Q: The target is an AA1-like domain-containing protein from Penicillium.

Target sequence: MHFTSFSLLALATTSLAGPVKRSESFQVQHFSAALYSNNTLGTLAFTVHDPTAHVGDACYLSWNPSGEIQPGIEMNKCAHNKFQFGFRYGLGSIENFTLDLQRVNSTQIAYQVVAAQATDSKWKCTQNPDAATKERCEYVGILDINV

Starting minibinder: MFKFLFGFILDKNVVKYKNFQYRIFVNIIKLLKEKGMDKKLIKKLEKAAEELKKAKNDKESIIKHLKELVDILEEILAQ

Folding the sequences together gives this model.
């Protein structure tokens, strides 16, 4: 073959012959997290939608806040195994973290820094909102995460 | 607490997520046992979780059982 050009690699990459468009964003809704009184329980939940692929899922994590292992570093499958998620640097605080989010069987990993103290942050946290809860955070509106 | 644990429950998909909701409580019960929380209330929570698993597959029945589960969980966590 006289073409040491990209032609063979282009043929290998022409698996793009499939009509499916690559995902551009993930939409996260109903995003909340809580630490409960006396370090008994931590919870985090959201729903996610991929508008390009027309798939959605519901994602949930519970953990022991007094445990030695940072929760959520390993990817966790969501309810219908359409998505998985994790926390790039662990979940040492529910006020600030980096969410990794991925379609199952995709090479695309989206991530988003979520921080209560960021400028114009929609991640709203409340201390001691009731007797059972030490801290509660929720996202106002839809969190769009670029893929 | 109910909205913050299960915000998606108010979604039209509450029946679709019944088994997932059951698994959430199974995991929570495991963590509460590891923490040594009130054994009588944990047993009550376990029984309520099995009732959710057996519940009629409609929105009203599932939401009723989820509200009971959340009430018991709030009692445990408020101690």
């Amino acid at each position: 073959m006289h073409f040491t050009s990209f032609s063979l690699l282009a043929l290998a990459t022409t698996s793009l012959a499939g009509p499916v468009k690559r995902s551009e964003s993930f939409q996260v809704q109903h995003f909340s997290a809580a630490l409960y009184s006396n370090n008994t329980l931590g919870t985090l939940a959201f729903t996610v939608h991929d508008p390009t692929a027309h798939v959605g899922d519901a994602c949930y994590l519970s953990w022991n806040p007094s445990g030695e292992i940072q929760p959520g570093i390993e990817m966790n499958k969501c309810a219908h195994n359409k998505f998985q998620f994790g926390f790039r640097y662990g979940l040492g605080s529910i006020e600030n973290f980096t969410l990794d989010l991925q379609r199952v069987n995709s090479t695309q990993i989206a991530y988003q820094v979520v921080a209560a103290q960021a400028t114009d942050s929609k991640w709203k946290c409340t201390q001691n909102p009731d007797a059972a809860t030490k801290e509660r955070c929720e996202y106002v509106g839809i969190l769009d995460i670029n893929v | 607490m109910f909205k913050f644990l299960f915000g998606f429950i108010l979604d039209k998909n509450v029946v679709k997520y019944k088994n997932f909701q059951y698994r959430i409580f199974v995991n929570i019960i495991k963590l509460l046992k590891e923490k040594g929380m009130d054994k009588k209330l944990i047993k009550k929570l376990e029984k309520a979780a099995e009732e959710l698993k057996k519940a009629k597959n409609d929105k009203e029945s599932i939401i009723k059982h989820l509200k009971e589960l959340v009430d018991i969980l709030e009692e445990i966590l408020a101690q």

A: All structures and binding outcomes here are model predictions, and experiments might show something different.

Q: Is the binder predicted to bind the target better with R23→Y?

A: No, far worse. Binder R23, in helix 1, only grazes target A79, and tyrosine finds no steady partner. Binder K16 and Y17 lose target H80 and A79 respectively, and binder K35 loses its hydrogen bond to target N64. The arginine may help seat the helix.

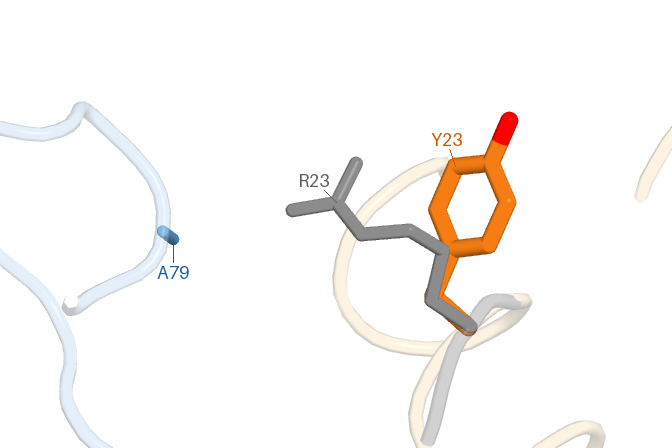
R23→Y is shown near target A79, with the old side chain gray, the new one orange and target residues blue. In every panel, a dashed line is a polar contact in that particular model; only those that persist from model to model count as bonds in the text.

Q: Does L77→F bring about stronger predicted binding than the incumbent, still the starting design?

A: No, modelled binding weakens sharply. Binder L77, in helix 3, rests against target Y36, L41 and A132. Phenylalanine keeps these and adds target T40, but neighbouring binder A78 loses target A132. The ring may be too bulky here.

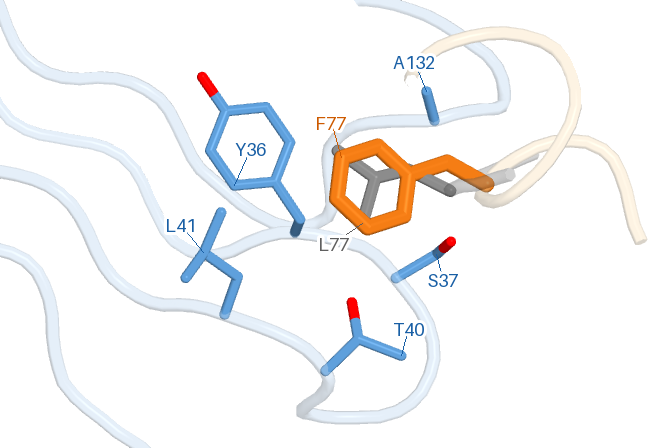
L77→F is shown with target Y36, T40, L41 and A132.

Q: Can you tell me whether L31→E improves or worsens predicted binding?

A: It worsens it greatly. In helix 1, both side chains meet target L41, S62 and W63, so the likely cost is placing a charge against a largely hydrophobic patch. Binder L77 and A78 also come away from target A132.

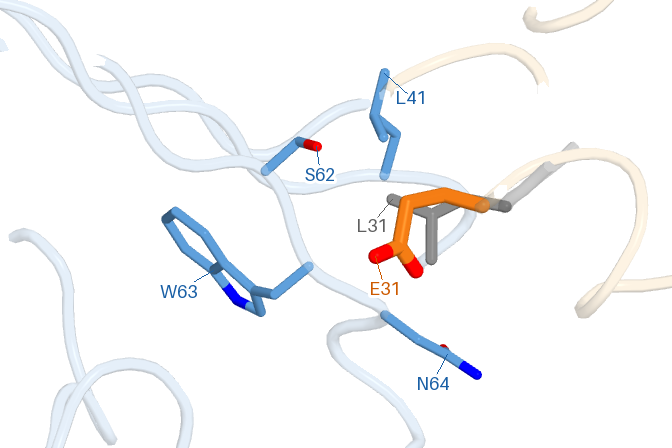
L31→E is shown with target L41, S62, W63 and N64.

Q: Is the Q79→N mutant expected to hold the target more tightly?

A: Seemingly not; its modelled grip stays similar. Either amide at the binder's C-terminus merely brushes target N38, so shortening it probably changes little. The edit is not kept.

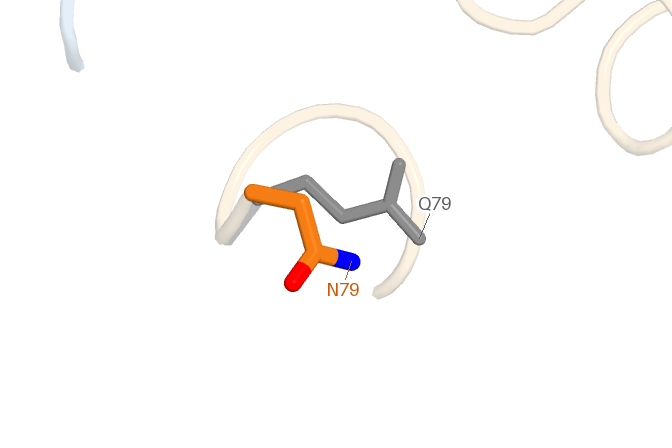
Q79→N is shown with no target residue close enough to draw.

Q: Does the model have the binder binding better with L5→V?

A: No, worse. Binder L5, in the N-terminal loop, lies against target T43. Valine makes no lasting contact, perhaps for lack of reach, and binder F8 loses target A58.

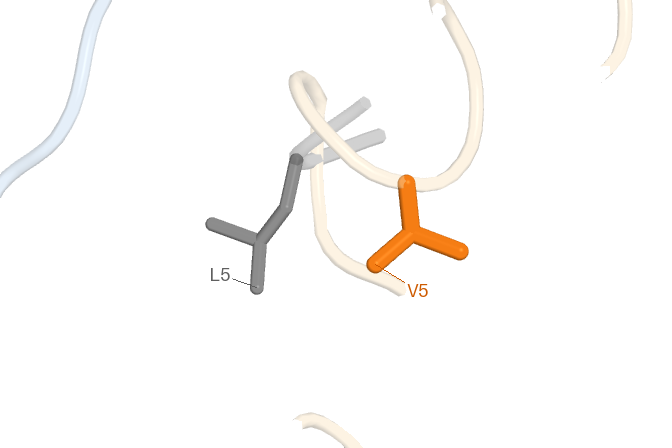
L5→V is shown with the old binder laid onto the new pose and no target residue nearby.

Q: Does L77→P give stronger computed binding than the incumbent?

A: No, predicted binding is much weaker. The mutant cannot be placed reliably on the target, so its contacts are unknown. Proline lacks a backbone amide hydrogen and may distort the end of helix 3, where leucine meets target Y36, L41 and A132.

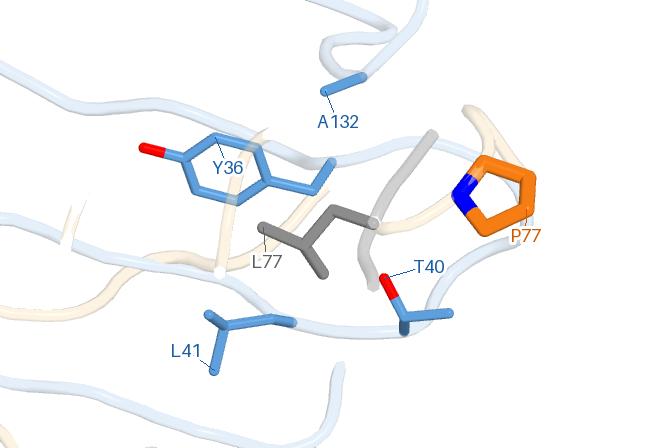
L77→P is laid onto the earlier design's pose beside target Y36, T40, L41 and A132.

Q: Does I24→E + A78→F improve or worsen modelled binding?

A: It worsens it severely, and no dependable pose emerges. In the incumbent, binder I24 touches target Y60, and binder A78 touches target A131 and A132. A charge against the aromatic ring or extra bulk against that loop could be responsible, but the effects cannot be separated.

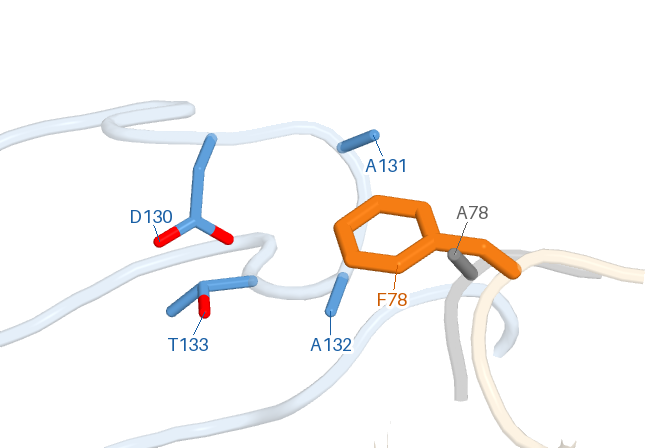
A78→F is laid onto the earlier design's pose beside target D130, A131, A132 and T133.

Q: Is the F4→E + F20→W mutant predicted to hold on more tightly?

A: Seemingly not; its computed grip is about the same. Binder E4 keeps the backbone hydrogen bond to target S32, loses target E138 and forms a salt bridge with target R136. Binder W20 retains target A58, Y60 and A79 and adds C59. The edits may each be neutral or may cancel, and neither is kept.

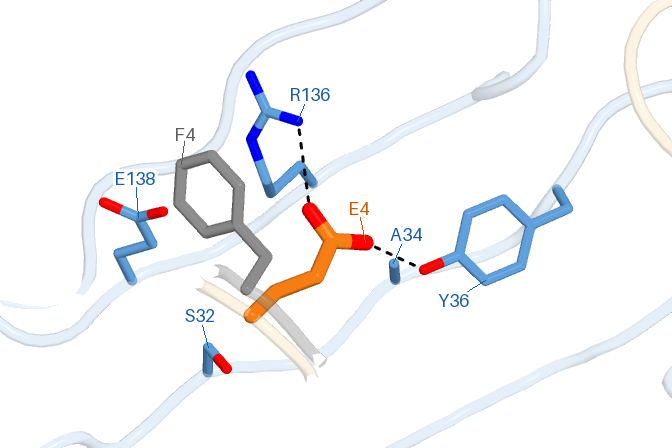
F4→E is shown with target S32, Y36, R136 and E138.

Q: Is the binder expected to bind better with M1→Y?

A: No, worse. Binder M1 leans on target Y36, while tyrosine settles nowhere on the target. The flexible methionine may fit where a rigid ring cannot.

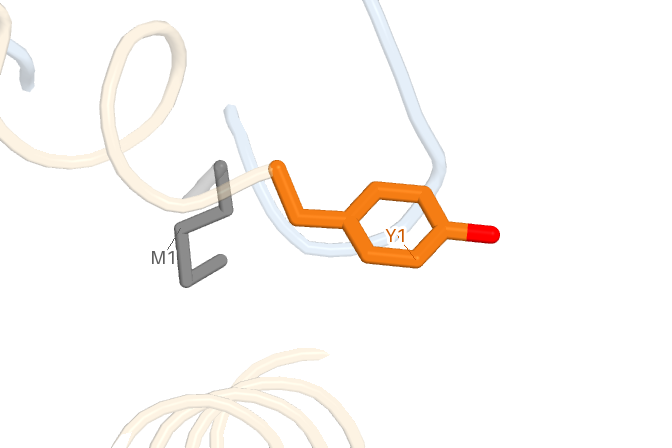
M1→Y is shown with the old binder laid onto the new pose and no target residue nearby.

Q: Does F8→W + F20→L bring stronger predicted binding than the incumbent?

A: No, modelled binding weakens. Binder W8 adds target H30 and A45 to T47 and A58, but binder L20 gives up target A58 and Y60, keeping only A79. Binder K16, Y17 and K35 also lose contacts. Removing the ring at position 20 plausibly outweighs the gains, though neither edit is isolated.

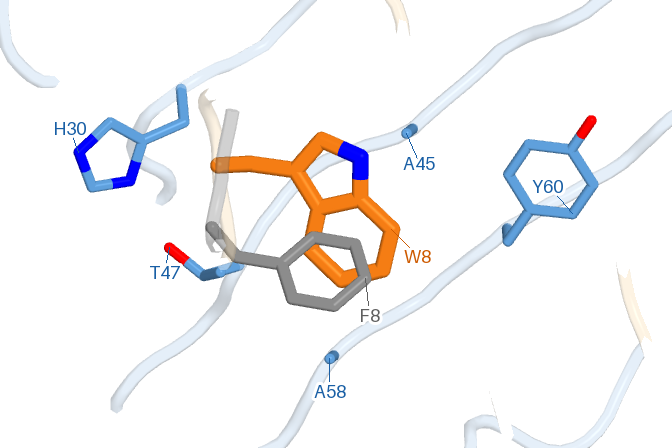
F8→W is shown with target H30, A45, T47, A58 and Y60.

Q: Can you tell me whether N27→K + V70→D improves or worsens computed binding?

A: It improves it, and this mutant becomes the incumbent. Binder N27, in helix 1, hardly reaches target S62, whereas the longer lysine hydrogen-bonds to its backbone. Binder position 70, in helix 3, has no steady contact before or after. Binder K3 gains a backbone hydrogen bond to target R136, and binder F4 and F6 meet target Y36 and A45 respectively. The lysine offers a plausible explanation, but either edit could contribute.

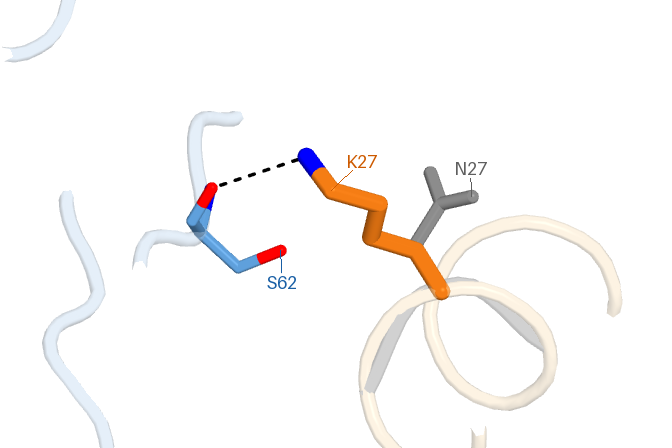
N27→K is shown with target S62.

Q: Is the G7→S + K16→E mutant expected to grip more tightly?

A: Seemingly not; its predicted grip loosens greatly. Binder G7 skims target H30, and serine has no stable contact. Binder E16 stays against target H80 and adds a hydrogen bond, yet the pose shifts and binder Y17 loses target A58, A79 and H80. Either lost glycine flexibility or the reversed charge might cause the shift.

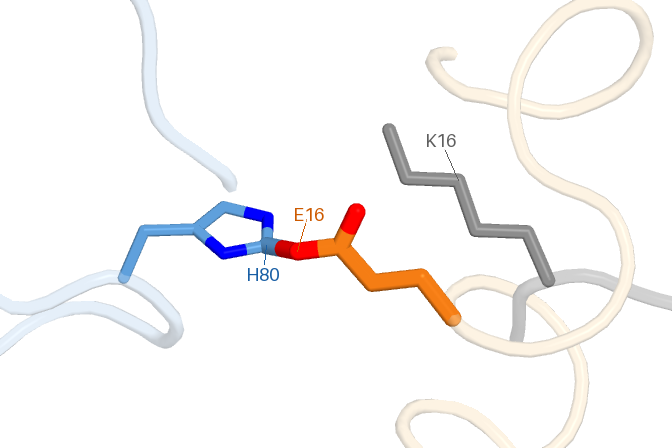
K16→E is shown with target H80.

Q: Is the binder predicted to bind better with L77→V?

A: Yes, better, so the edit joins K27 and D70 in the incumbent. Before the edit, binder L77 touches target Y36 and L41; valine touches Y36, T40 and A132. Binder K3 gains a backbone hydrogen bond to target Y36 and contact with D130. Target L41 now meets binder F4 and loses binder L31, while binder K35 and A78 also shed contacts. Given the phenylalanine and proline results, this site seems to suit a compact hydrophobic residue with an ordinary backbone.

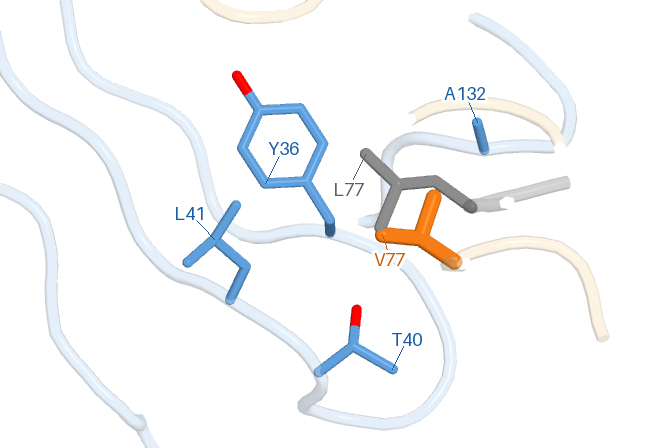
L77→V is shown with target Y36, T40, L41 and A132.

Q: Does K16→F bring stronger modelled binding than this incumbent?

A: No, predicted binding weakens. Binder K16, in helix 1, lies against target H80. Phenylalanine reaches target A79 too, but binder Y17 loses target A58 and A79, and binder F8 loses target A45. The new ring may compete with its neighbour for the same surface.

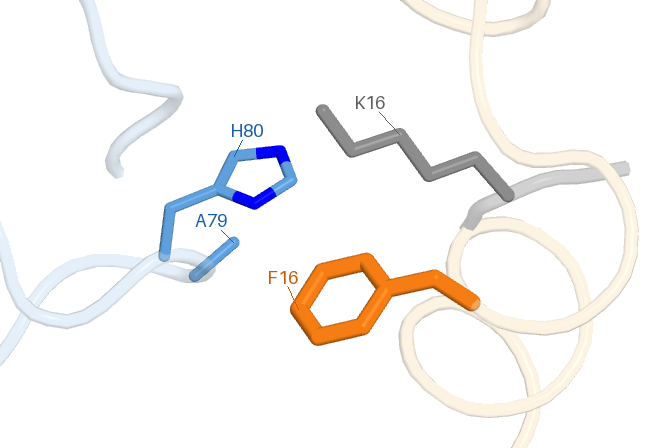
K16→F is shown with target A79 and H80, the old binder laid onto the new pose.

Q: Does L5→F + K16→F improve or worsen predicted binding?

A: It worsens it. In the incumbent, binder L5 nestles among target S32, A33, T43, L44 and A45, and phenylalanine holds none of them. Binder F16 again meets target A79 and H80, binder F6 and F8 lose contacts, and binder E74 approaches the like-charged target D130. The ring at position 5 may fit poorly, but K16→F is unfavourable alone, so the share due to L5→F is uncertain.

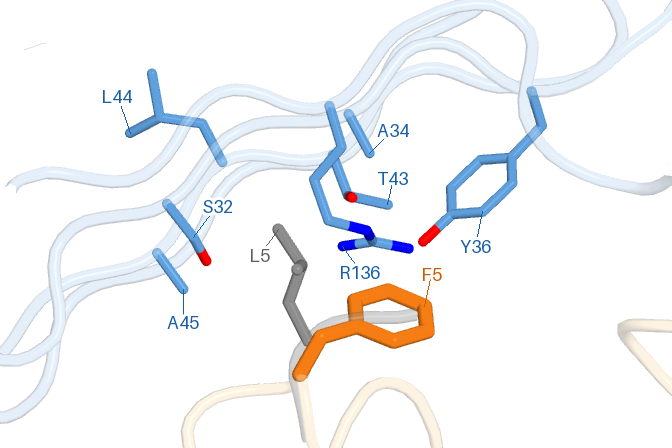
L5→F is shown with target S32, T43, L44 and A45.

Q: Does the F2→V + L5→F mutant hold on more tightly in the model?

A: Seemingly not; its computed grip is far looser. Binder V2 reaches target Y36, where F2 has no steady partner, but binder F5 again loses the leucine's contacts. Binder F4 loses target L41 and its backbone hydrogen bond to target Y60, and binder F8 loses target T47. The loop appears unseated, possibly by both edits.

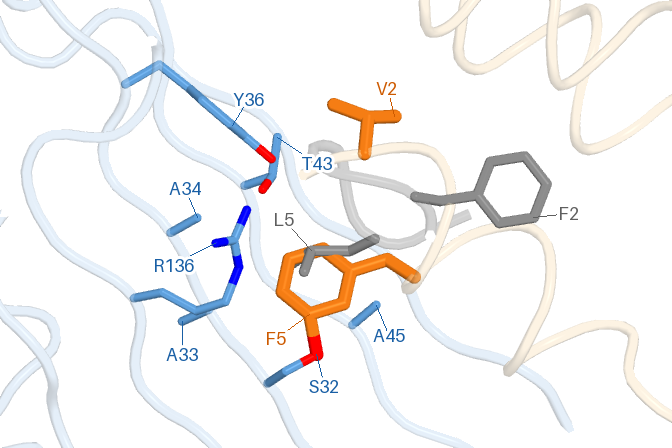
F2→V + L5→F is shown with target S32, A33, Y36, T43 and A45.

Q: Is the binder expected to bind better with K67→D?

A: No, far worse. Neither residue at this helix 3 position steadily touches the target, so direct contacts do not explain it. Binder F4 loses target L41 and Y60, and binder F8 loses target A58. The charge reversal may act through the binder's own fold.

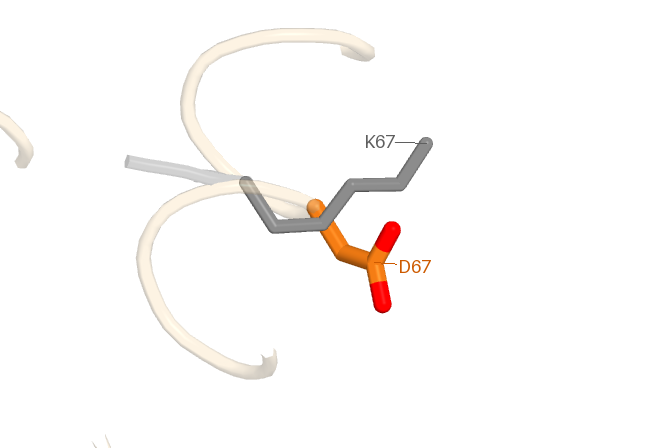
K67→D is shown with no target residue close enough to draw.

Q: Which design comes out best overall?

A: The incumbent carrying N27→K + V70→D + L77→V. It is predicted to bind far better than the start, and its interface is modelled with confidence.

Final sequence: MFKFLFGFILDKNVVKYKNFQYRIFVKIIKLLKEKGMDKKLIKKLEKAAEELKKAKNDKESIIKHLKELDDILEEIVAQ

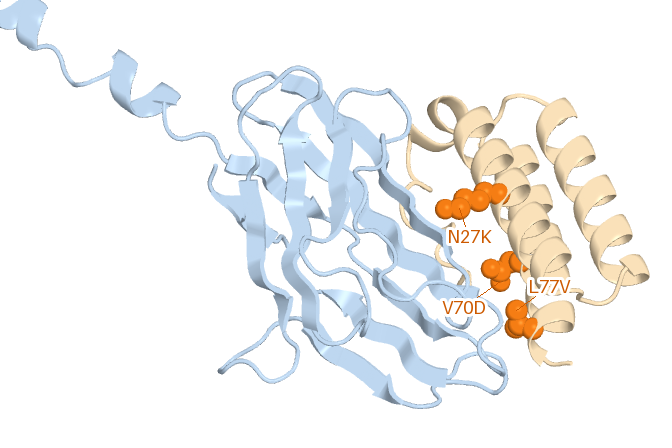
The final complex shows the target in pale blue and the binder in pale orange, with side chains that differ from the start as orange spheres.

Q: What does this target want from a binder?

A: The predictions favour hydrophobic cover across the target's strands, secured by hydrogen bonds. In the binder's loop, K3 and F4 make backbone hydrogen bonds, L5 fits beside target T43 and A45, and aromatic F6 and F8 meet target Y60.

In binder helix 1, they favour rings at 17 and 20 over target A58 and A79, and aliphatic side chains at 24, 28 and 31 against target Y60, L41 and W63 respectively. Long basic residues complete the face: binder K16 rests on target H80, while binder R23, K27 and K35 reach the backbone of target A79, S62 and N39. In helix 3, compact V77 suits target Y36, T40 and A132.

They disfavour glutamate at binder position 31, phenylalanine or proline at 77, the tested rings at 1, 16 and 23, valine and probably phenylalanine at 5, and aspartate at 67. An added contact is not enough by itself, especially when neighbouring residues lose theirs.